# Fitting a helical minibinder to a DUF4377 protein

The target is a DUF4377 domain-containing protein from Flavobacteriaceae: MALALIVILTFSNCSGDDSFEFSPDPTCGRNINFIVEVIPEGAGIVNRSEYVNSFGLNGLMPFQVIEYFAIPADGYQFIKWDLAPIADREENPISLIPCDINPVYTTVRIKAIFELREE

The starting design is a 78-residue minibinder with three helices: NVPAQEVRRLKVNARILRRQIIRFWRRAGNDRQERRFLRRLRRIERRAGDPRARERLIRLLEDLVRAVEAYNAAAAQQ

Modelled complex:
């Protein structure tokens, strides 16, 4: 009995190191270089904005959010974002979350793809 | 109908919550609860245009917070 209790207590000792915390770092330690391009040149512009998300109880998940908004020049239409090395996206504006990006990537190229509108 | 900007914001918040669900339940070693929470999240995402979608997402977050608090309390008693 006493020996079994000692073994149980040894394996069940308080482990503050095992506690879980929601991350307080809005970027999760990432420092990503976002390089914006417009394809073809002159077909439009890209506006960037950012905010720190404060969703839920007392803003428990304060992750950085970066928004890109593609605005076509006259005669052009927006087609998609080519976001190499991540997947292409068609929504406009697009929201990127640095914490959600694979940490092996330190550069993300954001290509706004436009085409001439057909009339 | 919920405005497109609110749908986008809900989807951003869902992506963030997904990350935390996976992080926590893997730390706790509970695959069953991870799958259960992710199923609830996917249902909310499929109905992201529903006016009550934000409330549902907040309740999922509240359930995660309670699970985290219980886990941390158990760890502190060990």
């Amino acid at each position: 009995m006493a020996l079994a209790l000692i073994v149980i207590l040894t394996f069940s000792n308080c482990s503050g190191d095992d506690s879980f915390e929601f991350s307080p770092d809005p970027t999760c330690g990432r420092n990503i270089n976002f390089i914006v391009e417009v394809i073809p040149e002159g077909a439009g512009i890209v506006n960037r904005s950012e905010y720190v998300n404060s969703f839920g109880l007392n803003g428990l998940m304060p992750f950085q959010v970066i928004e890109y908004f593609a605005i076509p020049a006259d005669g052009y239409q927006f087609i998609k974002w080519d976001l190499a090395p991540i997947a292409d996206r068609e929504e406009n504006p697009i929201s990127l979350i640095p914490c959600d990006i694979n940490p092996v990537y330190t550069t993300v190229r954001i290509k706004a793809i436009f085409e001439l509108r057909e009339e | 109908n919920v405005p497109a900007q609110e749908v986008r914001r809900l989807k951003v918040n869902a992506r963030i919550l997904r990350r935390q669900i996976i992080r926590f339940w893997r730390r706790a070693g509970n695959d069953r609860q991870e799958r259960r929470f992710l199923r609830r999240l996917r249902r909310i995402e499929r109905r992201a245009g529903d006016p009550r979608a934000r409330e549902r997402l907040i309740r999922l977050l509240e359930d995660l917070v309670r699970a985290v608090e219980a886990y941390n309390a158990a760890a502190a008693q060990q």

The site centres on target strands bearing Phe55, Met61, Phe63 and Val65, with Ile97 nearby. On one side lies a loop running from Asp17 to Phe22, and on the other are Tyr51, Glu67 and Pro93. The binder meets this surface with helices 1 and 3.

All structures and effects here are computed, and none has been confirmed by experiment. Each candidate makes substitutions in the working design, the best binder so far, and is compared with it.

## The central strands and the neighbouring loop

What does I16Y do in the middle of helix 1? The binder's Ile16 rests against target Asn53, Met61, Phe63 and Ile97. Predicted binding is stronger, and this becomes the working design. Tyr16 gives up Asn53, keeps the other three and reaches target Cys99. Its broad ring probably covers this largely hydrophobic patch better than isoleucine can.

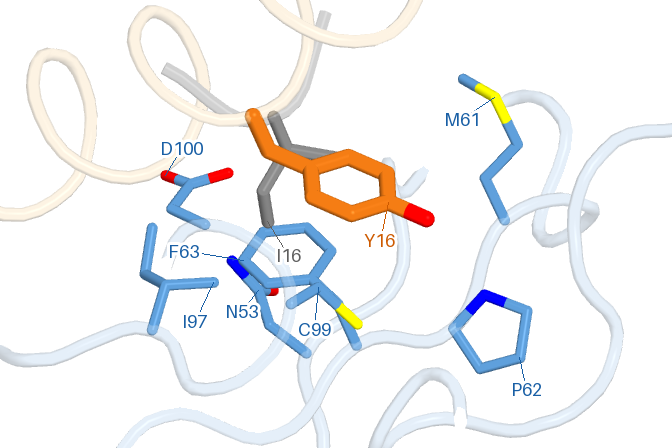
I16Y beside target Met61, Phe63, Ile97 and Cys99, with the old side chain gray, the new one orange and target residues blue. Each close-up shows one of several predicted models, with close polar atoms joined by dashes; a bond that most other predictions lack is treated as absent in the text.

How does N1P + R27K + L64F fare? Binder Asn1 has no steady partner, Arg27 hydrogen-bonds to the backbone of target Ser19 and touches Phe20, and binder Leu64 meets target Phe22. Predicted binding is about the same, so the working design stays. Lys27 moves the hydrogen bond to target Asp18 and Phe64 still meets Phe22, suggesting an even trade.

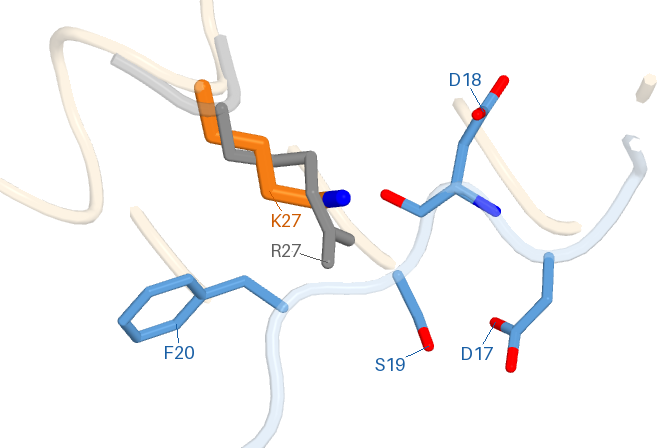
R27K near target Asp18, Ser19 and Phe20.

What about R54K, at a helix 3 arginine with no lasting target contact? It is predicted to be harmless, but offers no gain and is not kept. Lysine preserves the charge and likewise finds no partner.

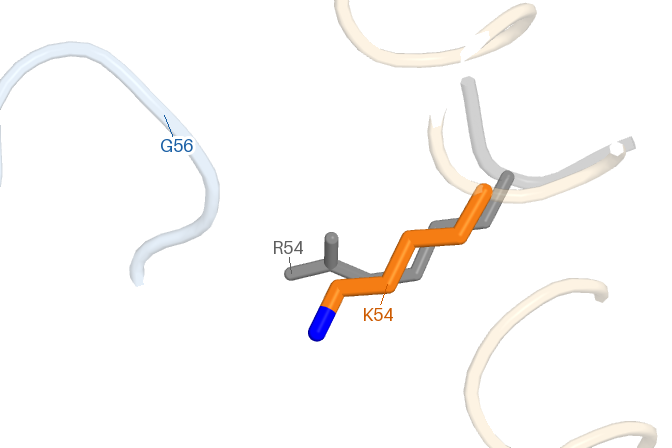
R54K near target Gly56.

What happens with Q20E + R54M + N72G? Binder Gln20 lies against target Phe22 and Met61, and binder Arg54 is free. Asn72 touches target Ser19 and hydrogen-bonds to the Phe20 backbone. The candidate is predicted to bind far more weakly. Gly72 loses both contacts, Met54 grazes target Phe55, and Glu20 keeps its neighbours. The lost bond could be responsible, as could a new charge beside nonpolar groups.

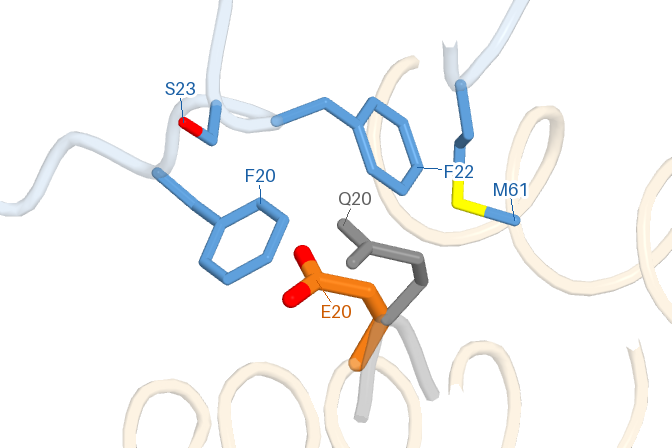
Q20E beside target Phe22 and Met61.

And R9H + R15E + N72Q? Binder Arg9 brushes target Tyr51, Arg15 bonds to the backbone of target Ser95 and touches Ile97, and Asn72 holds the target loop. Predicted binding is much weaker. His9 settles against Tyr51, but Glu15 and Gln72 have no steady contacts, and the binder shifts. Releasing two separate backbone bonds plausibly loosens the fit.

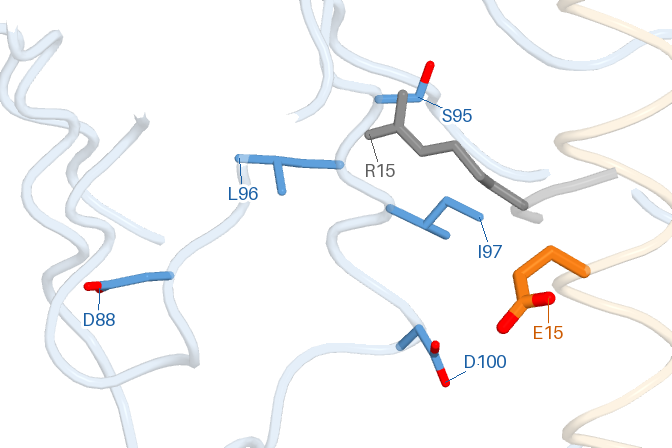
R15E near target Ser95, Ile97 and Asp100.

Where does Y16F + R27L + V68A lead? Binder Tyr16 covers the central patch, Arg27 bonds to target Ser19, and Val68 sits against target Phe20 and Phe22. The set is predicted to diminish binding. Phe16 loses target Cys99, Leu27 cannot make the hydrogen bond, and Ala68 no longer reaches Phe22. Any of these losses might contribute.

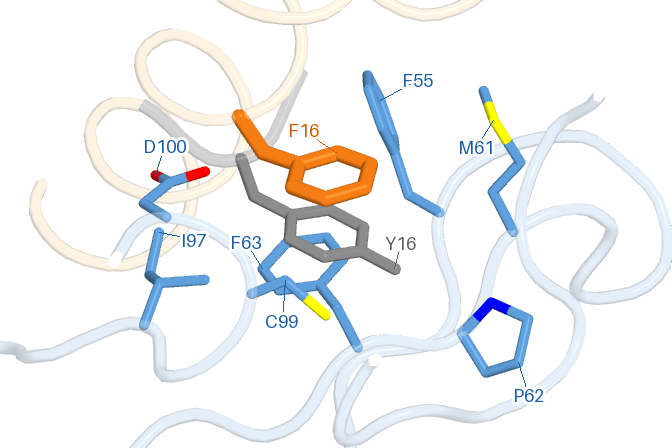
Y16F among target Met61, Phe63, Ile97 and Cys99.

What is the effect of Y71N alone? The binder's Tyr71 lies on target Phe20 and hydrogen-bonds to the Asp18 backbone. The substitution is predicted to be very harmful. Asn71 makes no steady contact, the pose moves, and binder residues 23, 27 and 72 also lose loop contacts. Tyrosine's ring and reach appear to hold this end of the interface together.

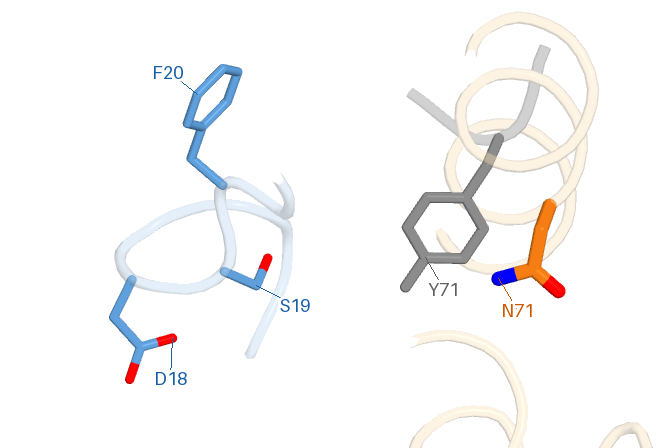
Y71N beside target Asp18, Ser19 and Phe20.

## Along the strands to Glu67 and Pro93

How do the larger side chains of V12I + L61F fit? Binder Val12 contacts target Phe63, Val65 and Ile97, while binder Leu61 contacts target Phe55 and Met61. Predicted binding is weaker. Ile12 trades Val65 and Ile97 for Ser95, Phe61 adds target Gly56, and binder Arg8 leaves target Pro93. The extra bulk may disturb an already close fit.

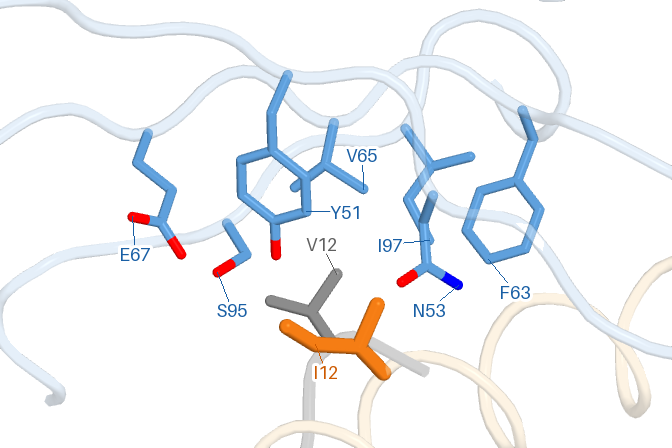
V12I near target Phe63, Val65, Ser95 and Ile97.

What comes of N13D + R27K? Binder Asn13 hydrogen-bonds to target Asn53 and touches Phe55, and Arg27 engages target Ser19 and Phe20. The pair is predicted to boost binding, and both substitutions enter the working design. Asp13 keeps its contacts and adds target Phe63, Lys27 retains only Phe20, and binder Arg9 gains a salt bridge to target Glu67. Aspartate may be the better hydrogen-bond acceptor here. R27K's earlier appearance in a neutral set points toward N13D, without isolating it.

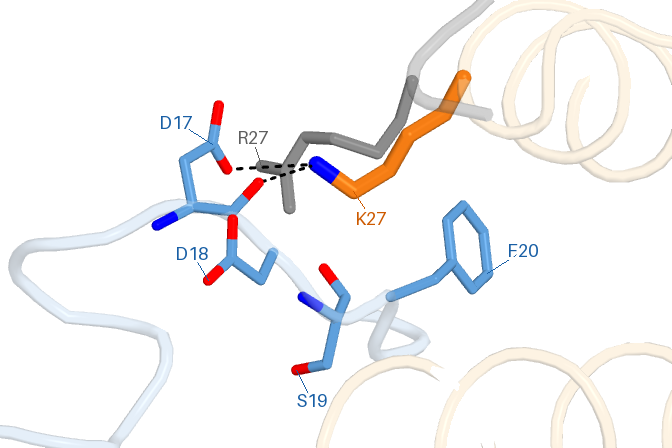
R27K alongside target Ser19 and Phe20.

What if Y16A removes the ring that spans target Met61, Phe63, Ile97 and Cys99? This candidate is predicted to bind much more weakly. Ala16 touches only Phe63, and binder Arg9 loses target Tyr51 and Glu67. A methyl group probably leaves too much of the central patch uncovered.

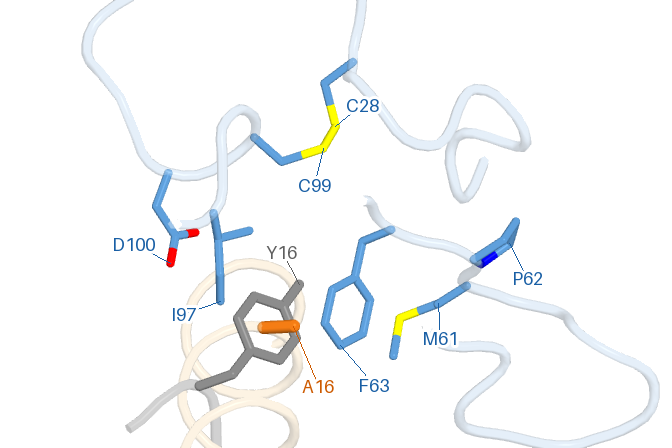
Y16A facing target Met61, Phe63, Ile97 and Cys99.

How does the interface take D13L + R23K? Binder Asp13 bonds to target Asn53 beside Phe55 and Phe63, and binder Arg23 leans on target Phe20. Predicted binding weakens. Both replacements keep the aromatic neighbours, but Leu13 cannot hydrogen-bond to Asn53. That is the likelier cost, since the lysine substitution preserves charge and contact.

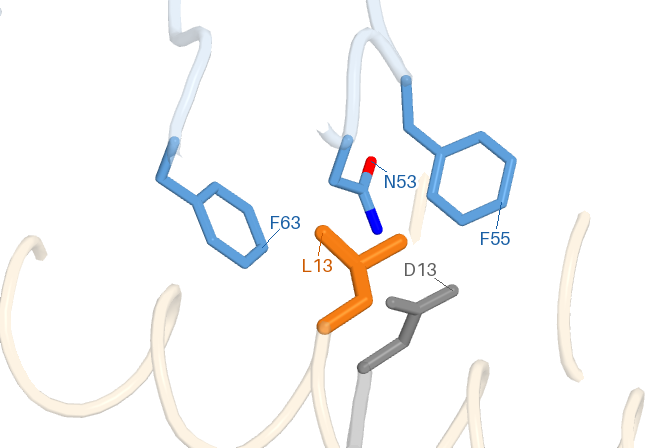
D13L beside target Asn53, Phe55 and Phe63.

What does R8K change, where the binder's arginine rests on target Pro93? Despite the conserved charge, predicted binding is far weaker. Lys8 only skims Pro93, and salt bridges disappear from binder Arg9 to target Glu67 and from binder Arg19 to target Asp100. Arginine's flat tip may seat the helix in a way lysine cannot.

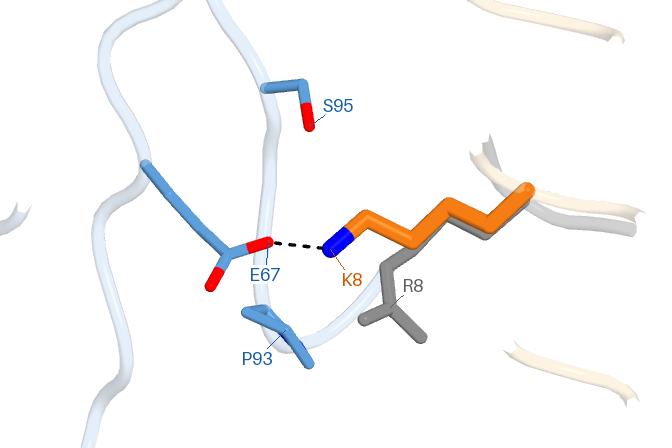
R8K near target Glu67, Pro93 and Ser95.

What follows from Y16P + L64F, replacing the binder's central tyrosine and the leucine against target Phe22? The pair is predicted to be very harmful, and no reliable bound arrangement emerges. L64F was tolerated in an earlier set, so suspicion falls on proline, which removes the ring and tends to break helices.

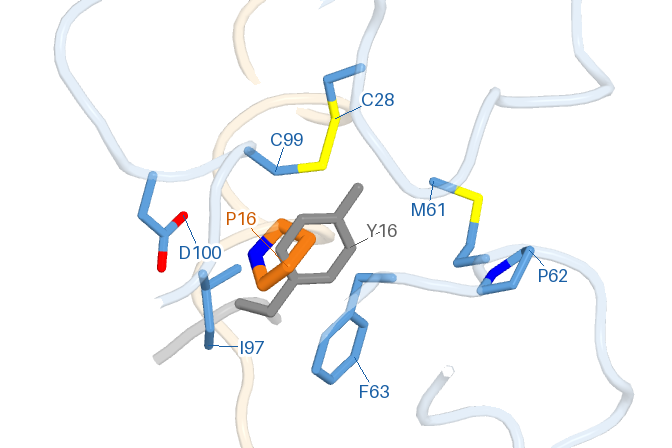
Y16P near target Met61, Phe63 and Ile97.

## Around Phe55 and the rim

What about N30D + I58N + L61A? Binder Asn30 has no steady contact, Ile58 grazes target Phe55, and Leu61 touches target Phe55, Leu57 and Met61. The candidate is predicted to bind more tightly, and all three substitutions are carried forward. Asp30 stays free, Asn58 still grazes Phe55, and Ala61 keeps only Phe55, which binder Tyr16 now also reaches. Less bulk may let helix 1 settle against that ring, though no single substitution can be credited.

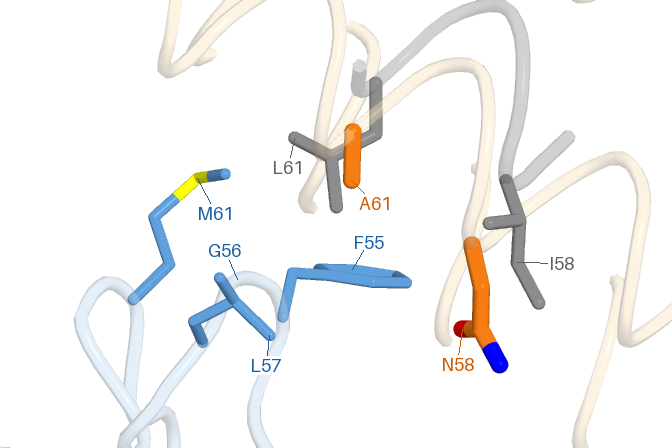
L61A and I58N near target Phe55, Leu57 and Met61.

What happens when R9Y + R15Y + R23I replaces three binder arginines? Arg9 engages target Tyr51 and Glu67, Arg15 bonds to the backbone of target Ser95 near the like-charged Arg89, and Arg23 touches target Phe20. Predicted binding is much weaker, with no dependable placement of the binder. Without one, contacts cannot explain the result.

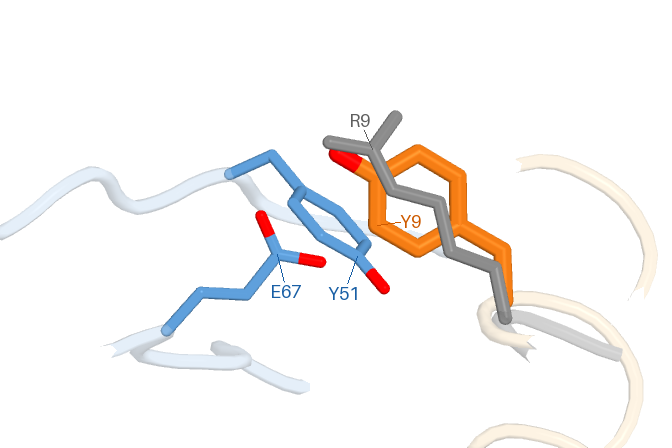
R9Y near target Tyr51 and Glu67, with the variant laid onto the working design's pose.

And R9Y + R23S, at the same binder arginines facing target Tyr51, Glu67 and Phe20? Predicted binding is essentially unchanged, and the pair is not adopted. Tyr9 keeps Tyr51 without the salt bridge, Ser23 still touches Phe20, and binder Arg8 gains a hydrogen bond to target Ser95. This tolerance implicates R15Y in the previous candidate, although R23I remains a possible cause.

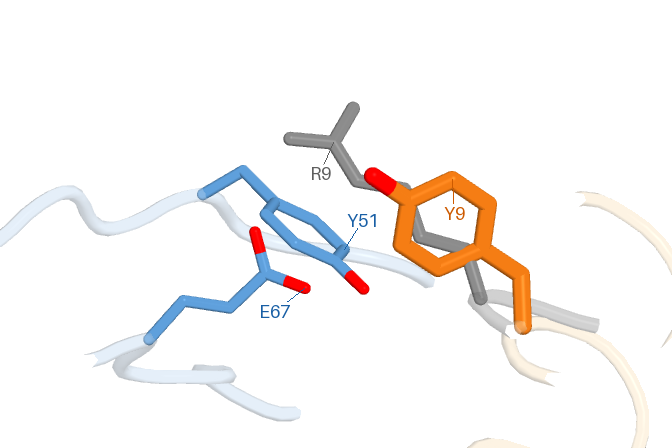
R9Y beside target Tyr51 and Glu67.

How does D13V + L17I + K27T perform? Binder Asp13 bonds to target Asn53, Leu17 lies on target Phe55 and Met61, and Lys27 spans target Asp18 to Phe20. The set is predicted to diminish binding greatly. Val13 loses the hydrogen bond, Ile17 only brushes its partners, and Thr27 keeps just Phe20. All three branch close to the backbone, which may cost both reach and helix stability.

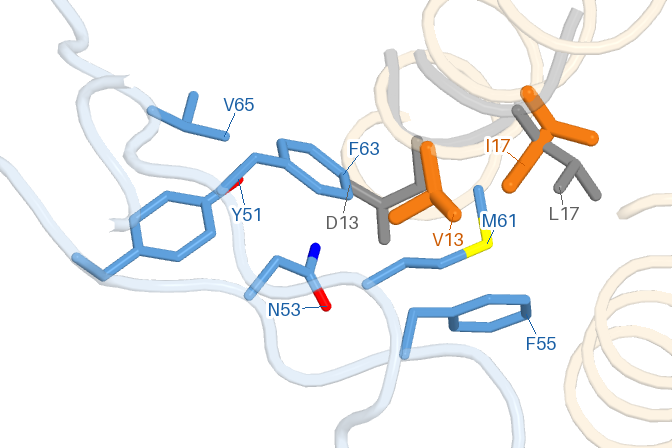
D13V and L17I near target Asn53, Phe55, Met61 and Phe63.

What does Y16W + L17M + N58E do? Binder Tyr16 covers target Phe55, Met61, Phe63 and Ile97, Leu17 shares the first two, and Asn58 skims Phe55. Predicted binding is weaker. Trp16 reaches target Cys99 and Asp100, and Glu58 bonds to the backbone of target Gly56, but binder residues 16, 17 and 20 all lose target Met61. The added contacts apparently fail to make up for uncovering it.

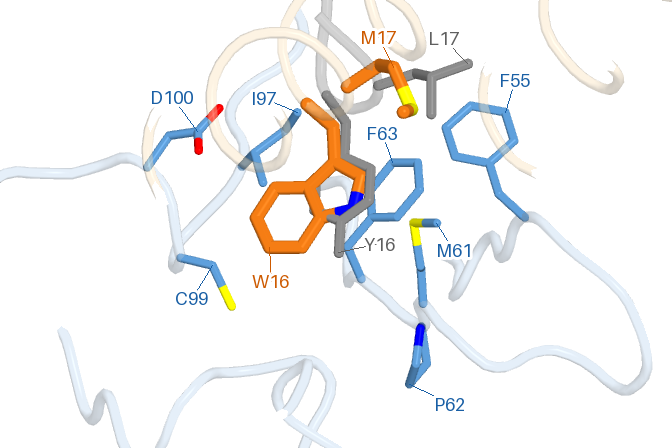
Y16W and L17M around target Phe55, Met61, Phe63 and Ile97.

What is the effect of A4P + R42D + A75V? Binder Ala4 and Arg42 make no steady target contact, and Ala75 just reaches target Asp18. The set is predicted to be harmless but no improvement, so it is left out. Pro4 and Asp42 remain unengaged. Val75 sits more fully on Asp18, but a nonpolar group probably gains little against an acidic residue.

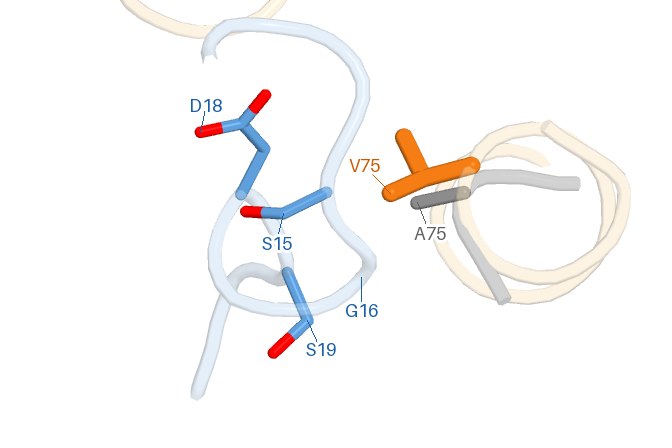
A75V near target Asp18 and Ser19.

## What this target wants

The best design carries N13D + I16Y + R27K + N30D + I58N + L61A and is predicted to bind far more tightly than the start, with a confidently modelled interface.

Its sequence is: NVPAQEVRRLKVDARYLRRQIIRFWRKAGDDRQERRFLRRLRRIERRAGDPRARERLNRLAEDLVRAVEAYNAAAAQQ

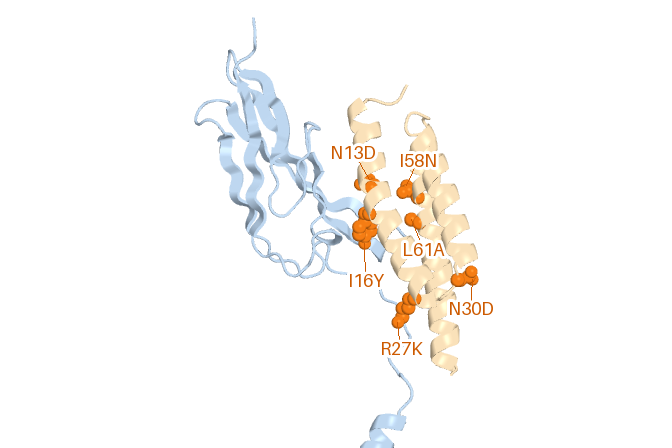
The final complex, with the target pale blue, the binder pale orange and side chains that differ from the start shown as orange spheres.

At the centre, the predictions favor tyrosine at binder position 16, spread over target Phe55, Met61, Phe63 and Ile97, with Val12 and Leu17 beside it. Position 13 appears to need a hydrogen-bond partner for target Asn53, and aspartate serves well. The preferred design also has a small residue at binder position 61, though that change never appears alone.

At the ends, single substitutions support keeping binder Arg8 against target Pro93 and binder Tyr71 against the target's Asp18 to Phe20 loop. Evidence from combined substitutions also favors binder Arg15 and Asn72, which bond to the target's backbone at Ser95 and Phe20. Binder positions 9, 23 and 54 accept at least some replacements.

The predictions argue against removing the ring at binder position 16, putting nonpolar residues at 13, adding bulk at 12 and 61 together, or assuming lysine can always replace arginine. Overall, they favor a close fit over the hydrophobic centre, held by specific hydrogen bonds on either side.